A surface that mixes arginines with aromatic rings and exposed backbone poses a chemical problem: a binder must accommodate charge, nonpolar surface and hydrogen-bonding groups within a small area. This site on RNA 2',3'-cyclic phosphodiesterase from Bacillaceae is such a surface, and the binder is a nanobody. All structures and outcomes here are computed, with no experiment to confirm them.

Target sequence: MAMHYFLALSLPNQIKKILNEWKQQQQLSFQSWVHWEDYHITLAFLGSAPPSSLHTIQQELEKAVYKWKPFSLQLQGLRTFGTSERPRVLWVDVKHSKELFTLQREVHTICEEAGVSLETRPYRPHITVARRWKGQGQLYDLQANEIEELYTASFSAEQLVLFETHPTETPKYKENFKISLHSHSS

Starting nanobody: DVQLVESGGGLVQPGGSLRLSCAASGFTFSLSLMGWFRQAPGKEREFIGAIDVKRGKPWYAYSEKGRFTISRDNSKNTLYLQMNSLRPEDTAVYYCAATDEPGVDVYDLDYWGQGTLVTVSS

Modelled complex:
């Protein structure tokens, strides 16, 4: 099986804990729930990019990282893709961040210059928590399933990670390499 | 209910060309992404490329640059795969796939066709 890769921001354990504790209180009938260790914000899907491209991408990310500083993100509640009544993806939104969109654009450029053709639809940052509603009725009143922290929790985006996808394992994603967004003044 | 029906497969000689079609029907909203995949016997399903339906901009898997072209005819809701300079290793079942969700990535598409067989041999 060819290994699939993606670049993402990893989340601090405190955010993963908030999401996991919220998840454990849910009685929503989704086909699959994302394991708490797998929560992330995707920057780029690379698919089965060859090892040489991944190596080039890592090198270019390491050169570029001194231009990037940690930046704040704030959760912005539950959203869905699909109809709100029978969603196919349940996800947590983040407040718009110019820094996140700039980072994603620069990561995309690095990947494409390394020969990996990438997604062309507009970037939609999000944290997926569940997939495919299968309850007997429709999902009503998504807001009734929120807790305050899903709107108020803030965190520093500090780590960019290349993940490997292992679809039969739990957790599904393994870190291949990690790059810390670092303040230079040391 | 969204349906995807591929057509245009068949037997072709090495070096030849073939154009696959995927007709999409049964949707109540615009599709966000359409793509082509293939699966050779005993191999994993392989991404070929996809197109942003709204913007009409395609992208391709690393391995398929240069020989294959993806295009779409909005008036017929049809996706095409033009394959040139075909080789025996291009023998596979070719699948069309799609999503109407803007946040669903190419490796997690919702709708799949049944596939069309392409055989490249002399």
């Amino acid at each position: 099986m060819a290994m699939h890769y993606f670049l993402a921001l990893s989340l601090p354990n405190q955010i993963k804990k908030i999401l996991n504790e919220w998840k454990q209180q849910q009685q929503l009938s989704f086909q699959s729930w994302v394991h708490w260790e797998d929560y992330h914000i995707t920057l780029a899907f690379l698919g089965s990019a060859p090892p040489s491209s991944l190596h080039t991408i890592q090198q270019e990310l390491e050169k570029a990282v001194y231009k990037w500083k940690p930046f704040s993100l704030q959760l912005q509640g539950l959203r869905t893709f699909g109809t709100s009544e029978r969603p196919r993806v349940l996800w947590v939104d983040v407040k718009h961040s110019k820094e996140l969109f700039t980072l994603q654009r620069e990561v995309h450029t690095i990947c494409e210059e390394a020969g990996v053709s990438l997604e062309t639809r507009p970037y939609r940052p999000h944290i997926t928590v569940a997939r495919r509603w299968k309850g007997q009725g429709q999902l009503y009143d998504l807001q009734a399933n929120e807790i305050e922290e899903l709107y108020t929790a803030s965190f520093s985006a500090e780590q960019l990670v290349l993940f490997e996808t292992h679809p039969t394992e739990t957790p599904k994603y393994k870190e291949n390499f990690k790059i810390s967004l670092h303040s230079h003044s040391s | 209910d969204v349906q995807l029906v591929e057509s245009g497969g068949g037997l072709v000689q090495p070096g030849g060309s073939l154009r696959l079609s995927c007709a999409a029907s049964g949707f109540t909203f615009s599709l966000s992404l359409m793509g082509w995949f293939r699966q050779a016997p005993g191999k994993e399903r392989e991404f070929i490329g996809a197109i942003d339906v709204k913007r009409g901009k395609p992208w391709y898997a690393y391995s398929e640059k240069g020989r294959f072209t993806i295009s779409r005819d909005n008036s017929k809701n049809t996706l095409y795969l033009q394959m040139n300079s075909l080789r025996p290793e291009d023998t596979a079942v070719y699948y069309c796939a799609a999503t109407d969700e803007p946040g669903v990535d190419v490796y997690d598409l919702d709708y799949w066709g049944q596939g069309t067989l392409v055989t490249v041999s002399s």

Numbering is sequential along each chain and follows no antibody scheme. Residues belong to the binder unless marked as the target's. Each variant is made from the current lead, initially the starting nanobody, and compared with it.

Q: What does D100->Y in CDR3 do?

A: It is predicted to boost binding, and the variant becomes the current lead. D100 forms a salt bridge with target R88, whereas Y100 rests against target G82. The pose shifts, and E101 gains contact with target V89 and hydrogen bonds to target H126 and T128. The benefit may come from this rearrangement more than from the ring itself.

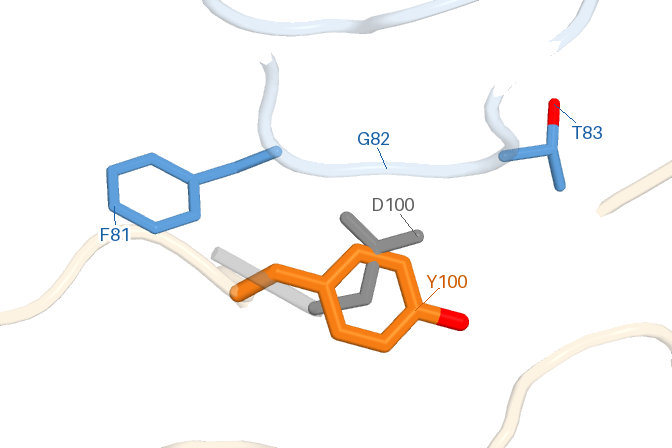
D100->Y near target F81, G82 and T83, overlaid on the new pose, with the old side chain gray, the new one orange and target residues blue. Dashes in these pictures mark polar contacts in a single prediction; the text goes by what most predictions agree on, which may be fewer bonds.

Q: How does P102->T in CDR3 fare?

A: Predicted binding is weaker, so proline stays. P102 lies against target F81 and R124, while threonine only grazes target F81 and R121. Neighboring E101 and G103 also lose hydrogen bonds, suggesting that the rigid proline helps shape the loop.

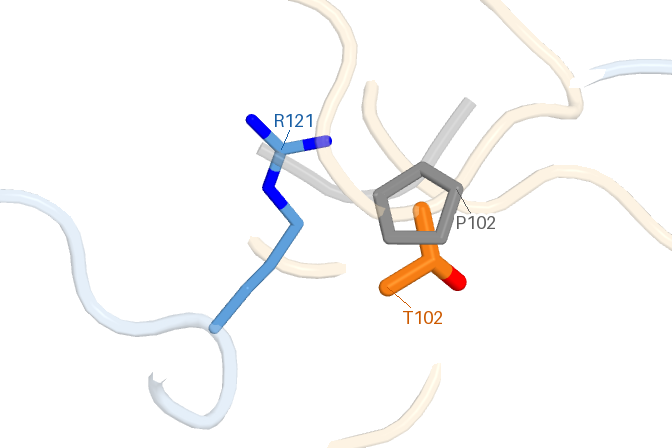
P102->T beside target R121, overlaid on the new pose.

Q: What happens with S32->E in CDR1 and V104->P in CDR3?

A: Predicted affinity falls sharply, and neither edit is kept. In the current lead, S32 and V104 both brush target R121. The variant cannot be placed reliably on the target, so contacts cannot explain the result or assign it to either edit.

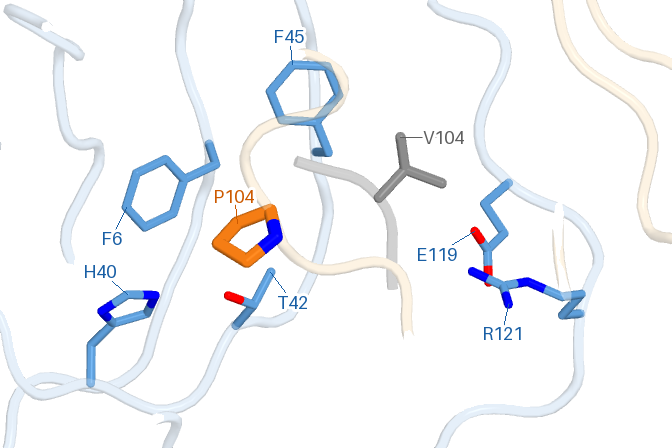
V104->P overlaid on the earlier pose, near target F45, E119 and R121.

Q: What is the effect of K57->L in CDR2?

A: The variant is predicted to bind worse and is dropped. Both residues touch target T120, and L57 adds a backbone hydrogen bond to it. G103 loses its backbone hydrogen bond to target E119, but other contacts appear, leaving no clear explanation.

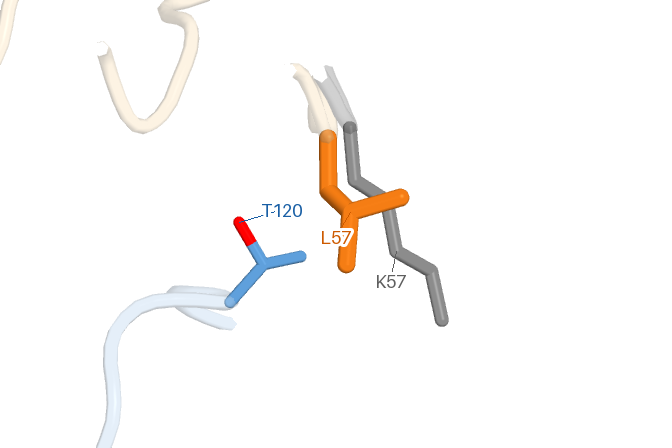
K57->L beside target T120.

Q: What comes of S32->D in CDR1 with E101->V and G103->L in CDR3?

A: Predicted affinity rises, and all three edits enter the current lead. D32 turns a glancing contact with target R121 into a salt bridge. V101 gives up the glutamate's polar links to target H126, T128 and R131 and sits against target F81 and R88. Where G103 offers a backbone hydrogen bond to target E119, L103 nestles among target F81, W91, R124 and H126. Both charge pairing and nonpolar burial plausibly help, but the pose also shifts, and this variant cannot apportion credit.

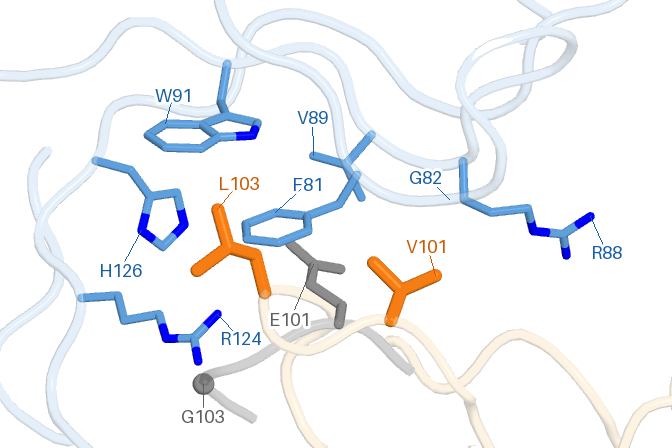
E101->V and G103->L overlaid on the new pose, near target F81, R88, W91, R124 and H126.

Q: How do Y100->D and V101->D, adjacent in CDR3, affect the design?

A: Predicted binding is stronger, and both are carried forward. Y100 has only light contacts in the shifted pose, and D100 restores the salt bridge with target R88. D101 keeps the valine's contact with target F81 but not with target R88, while L103 gains target V89. Extra negative charge may suit this arginine-rich area, though neither edit is isolated.

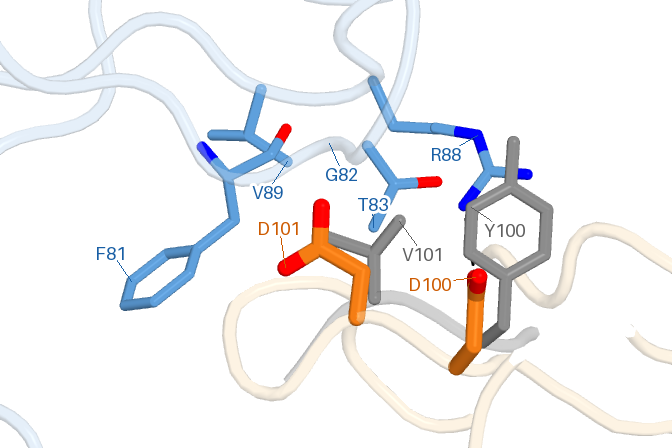
Y100->D and V101->D near target F81, G82, T83, R88 and V89.

Q: What about L33->Y in CDR1 with P58->H in CDR2?

A: The pair is predicted to diminish binding greatly and is discarded. L33 leans on target R121 and P58 skims target T120, but neither replacement holds a steady contact. D52 also loses target R121, and K57 its backbone hydrogen bond to target T120. Either the bulkier ring or the loss of proline could unsettle this region.

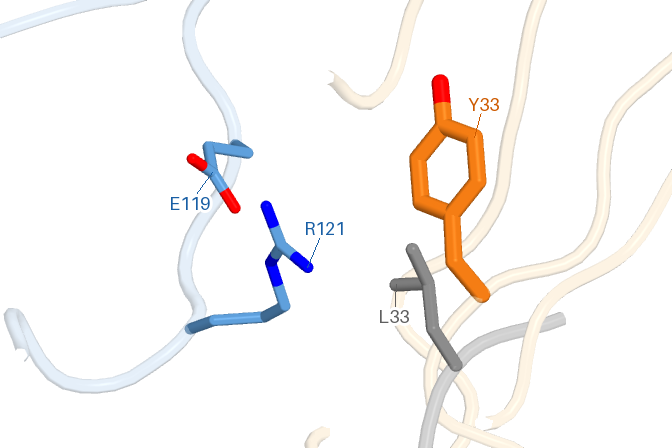
L33->Y near target E119 and R121.

Q: What does L103->G in CDR3 do by itself?

A: Predicted affinity falls steeply, so leucine stays. L103 fits against target V89, W91 and H126, whereas glycine scarcely reaches target F81 and V89. This single edit isolates the leucine's value, which probably comes from covering a largely nonpolar patch.

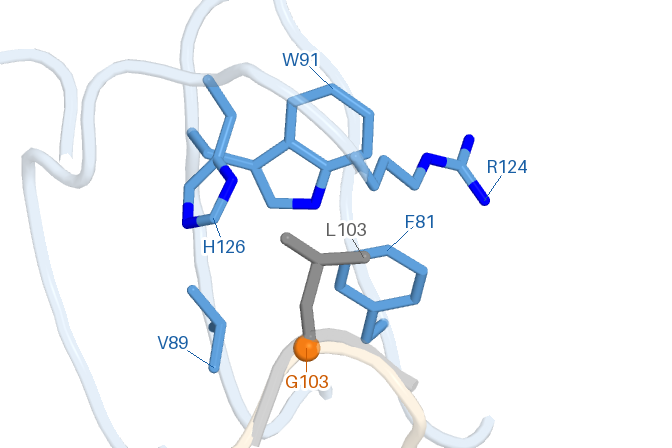
L103->G among target F81, V89, W91, R124 and H126.

Q: How does K54->R in CDR2 compare?

A: Predicted binding is essentially unchanged, and the current lead stands. Neither side chain has a steady contact with the target, and the charge is the same.

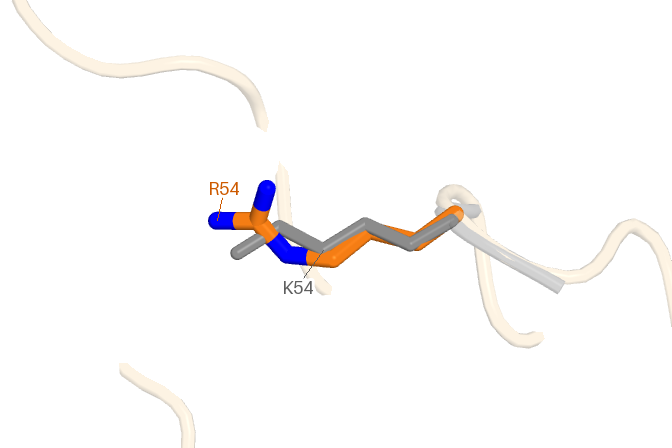
K54->R, with no target residue close enough to draw.

Q: What results from W59->L in CDR2 with V104->Y and Y111->R in CDR3?

A: The variant is predicted to bind far worse, and nothing is kept. W59 spans target S117 through T120, while leucine falls short of target T120. Y104 retains the backbone hydrogen bond to target R121 but loses the valine's contact with target R88. R111 forfeits the tyrosine's hydrogen bond to target R88 and brings a like charge near it. K57 and Y60 lose backbone hydrogen bonds too. Any of the edits could contribute.

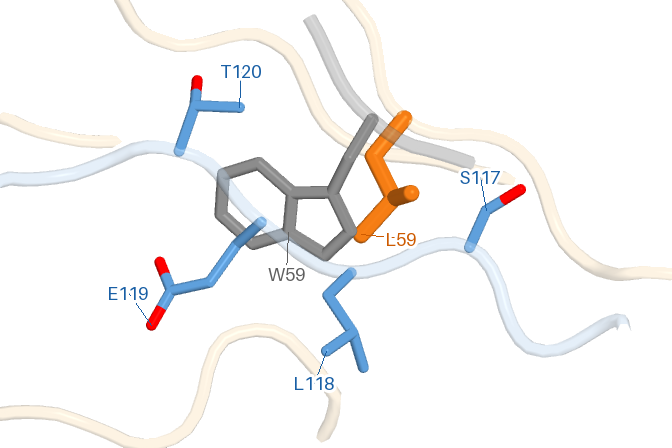
W59->L along target S117, L118, E119 and T120.

Q: What follows from F29->S in CDR1 and D101->T in CDR3?

A: Predicted affinity stays about level, and the edits are not adopted. S29 loses the phenylalanine's contact with target T83, while T101 keeps target F81 and adds target R88. That arginine loses its bonds to D100 and Y111 but pairs with D108, so the changes may offset each other.

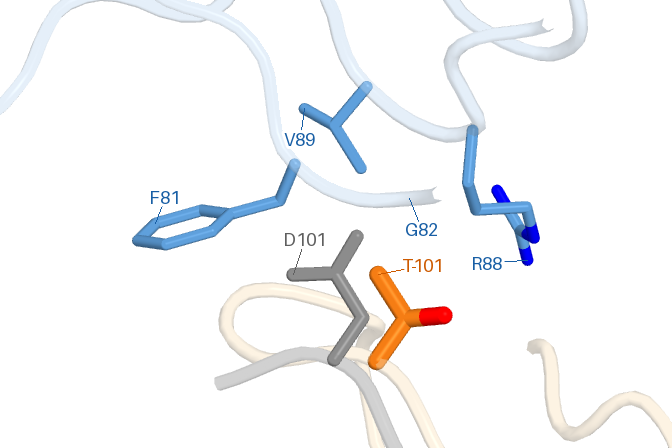
D101->T near target F81, G82, R88 and V89.

Q: How does the design respond to R55->F in CDR2 and L103->Q in CDR3?

A: Predicted binding is much weaker, and both edits are dropped. Position 55 touches target P122 either way. Q103 still meets target W91 and H126, even hydrogen bonding to the histidine, but loses target V89. A polar amide may suit this patch poorly, in keeping with the glycine result, although R55->F may share the responsibility.

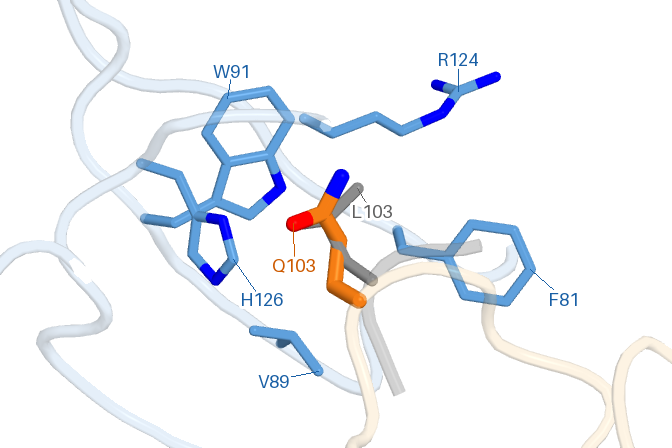
L103->Q among target F81, V89, W91, R124 and H126.

Q: What happens when D101->E accompanies L103->G in CDR3?

A: Together they are predicted to diminish binding severely, so the current lead remains. Position 101 trades target F81 for target G82, and G103 loses the leucine's hold on target V89, W91 and H126. Since L103->G alone is very costly, the missing leucine is the likely cause.

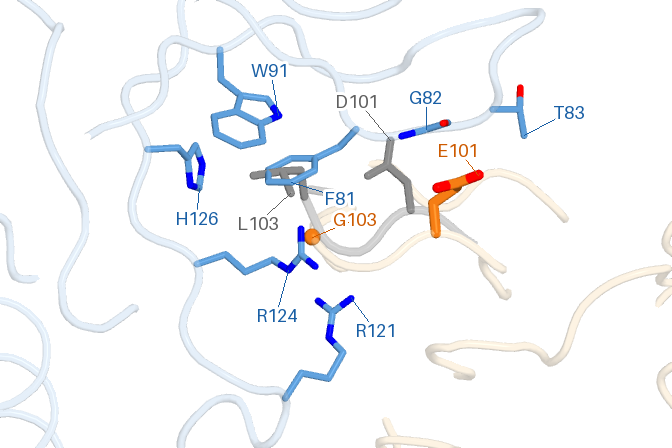
D101->E and L103->G near target F81, G82, W91, R124 and H126.

Q: What is the effect of L33->E in CDR1?

A: Predicted affinity falls a long way, and leucine is retained. E33 keeps the leucine's contact with target R121 and adds a salt bridge, but it also lies close to target E119. Repulsion between the carboxylates, plus the cost of shedding water, probably outweighs the new pairing.

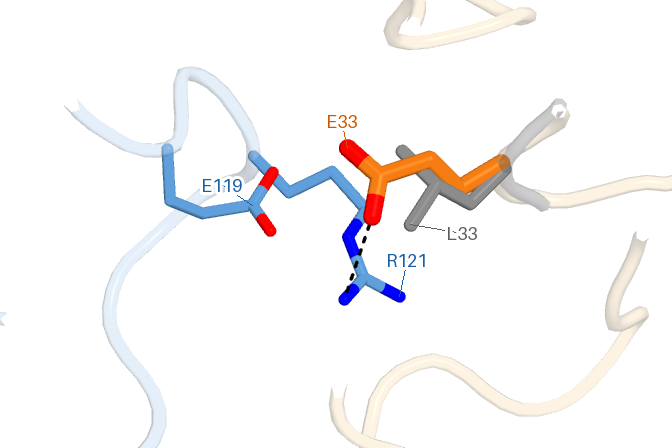
L33->E near target E119 and R121.

Q: How does V106->D in CDR3 fare?

A: This variant is predicted to bind worse and is set aside. V106 only brushes target R121, while D106 contacts target F45 and forms a salt bridge with target R131. However, L103 loses target V89, V104 loses target R88 and D105 loses target F45. The new pairing seems to come at the expense of the loop's overall fit.

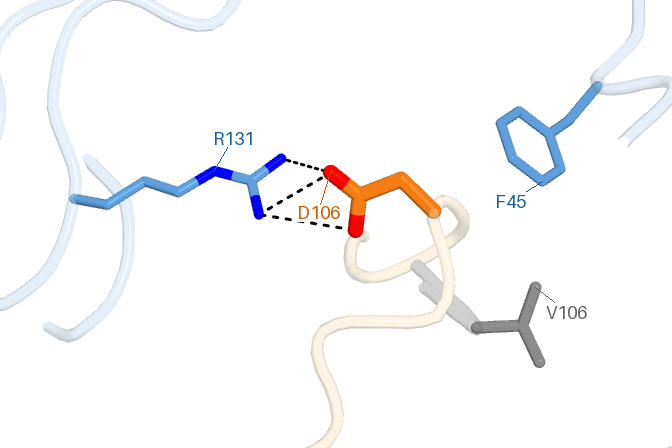
V106->D overlaid on the new pose, near target F45 and R131.

Q: What does D100->E in CDR3 do?

A: Predicted binding is about the same, and aspartate stays. E100 loses the salt bridge with target R88 and only skims target F81, while L109 gains a backbone hydrogen bond to target R132. The bridge appears dispensable, perhaps because D110 also pairs with target R88.

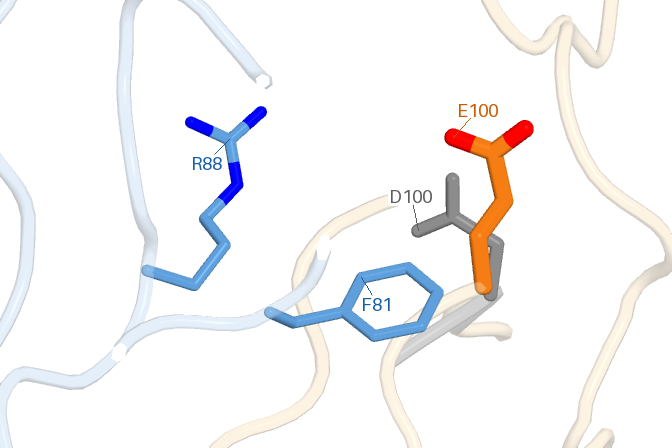
D100->E near target F81 and R88.

Q: What comes of D100->Q, D101->E and D110->E, all in CDR3?

A: Predicted affinity hardly moves, so the current lead is kept. Q100 and E110 lose the aspartates' salt bridges with target R88, and E110 also loses the one with target R132. E101 keeps target F81 and adds hydrogen bonds to target S84 and the backbone of target R88, while D108 pairs with that arginine. The acidic residues seem able to cover for one another.

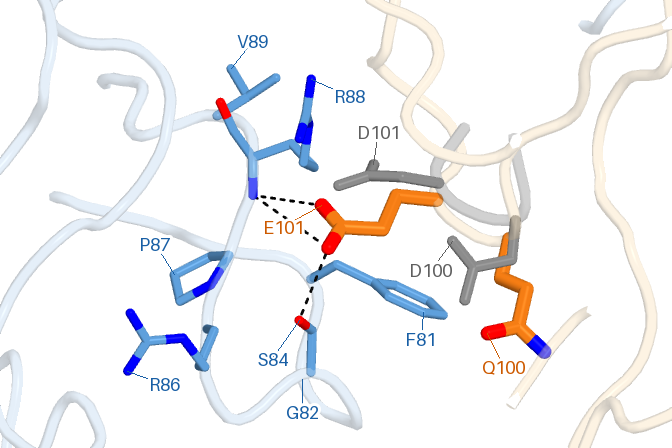
D100->Q and D101->E near target F81, S84, P87 and R88.

Q: What about L33->Y in CDR1 with P58->E in CDR2?

A: Predicted binding is far weaker, and neither edit is kept. Y33 reaches beyond the leucine's contact with target R121, hydrogen bonding to target E119 and the backbone of target T120 and R121. E58 lacks even the proline's light touch on target T120. Meanwhile, D32 loses its salt bridge, D52 its contact with target R121 and K57 its backbone hydrogen bond. The latter two losses echo the other Y33 variant, but both variants also replace P58, so the cause remains unresolved.

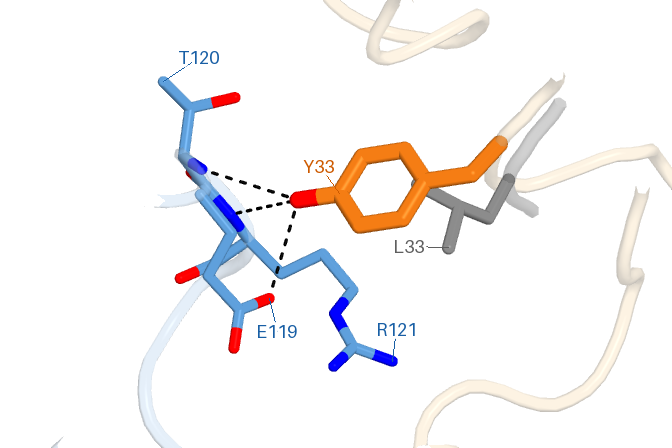
L33->Y near target E119, T120 and R121.

The best design overall is the one produced by Y100->D and V101->D, and it is predicted to bind far better than the starting nanobody. Because position 100 returns to aspartate, its net edits are S32->D, E101->D and G103->L.

Final sequence: DVQLVESGGGLVQPGGSLRLSCAASGFTFSLDLMGWFRQAPGKEREFIGAIDVKRGKPWYAYSEKGRFTISRDNSKNTLYLQMNSLRPEDTAVYYCAATDDPLVDVYDLDYWGQGTLVTVSS

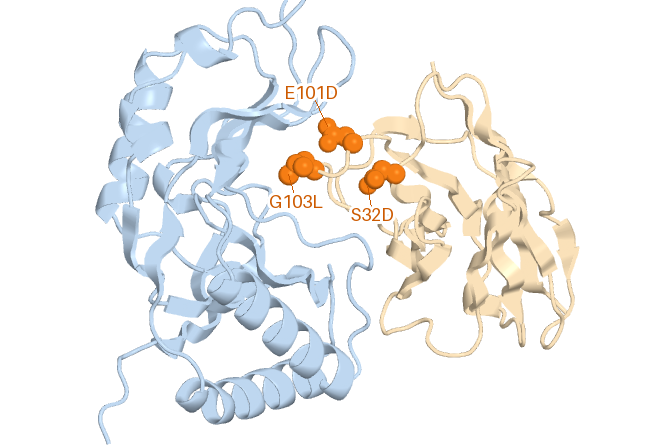
The whole final complex, with the target pale blue, the binder pale orange and side chains that differ from the start as orange spheres.

The predictions favor a nonpolar anchor in CDR3 with acidic residues around it. The clearest preferences are leucine at 103 against target V89, W91 and H126, proline at 102 against target F81 and R124, and leucine at 33 beside target R121. K57 is favored over leucine. With W59 and Y60, it lines the target loop from S117 to T120, though support for the large ring at 59, like that for D32 and P58, comes only from combined edits.

Aspartates at 100, 108 and 110 meet target R88, R131 and R132, but the exact pairings appear flexible, and positions 29, 54, 100 and 101 tolerate some change. The predictions disfavor glycine at 103, and probably a polar side chain there, along with an acid at 33 or 106 and tyrosine at 33 combined with loss of P58. On this target, a new salt bridge is not expected to help if it brings like charges together or loosens the surrounding nonpolar contacts.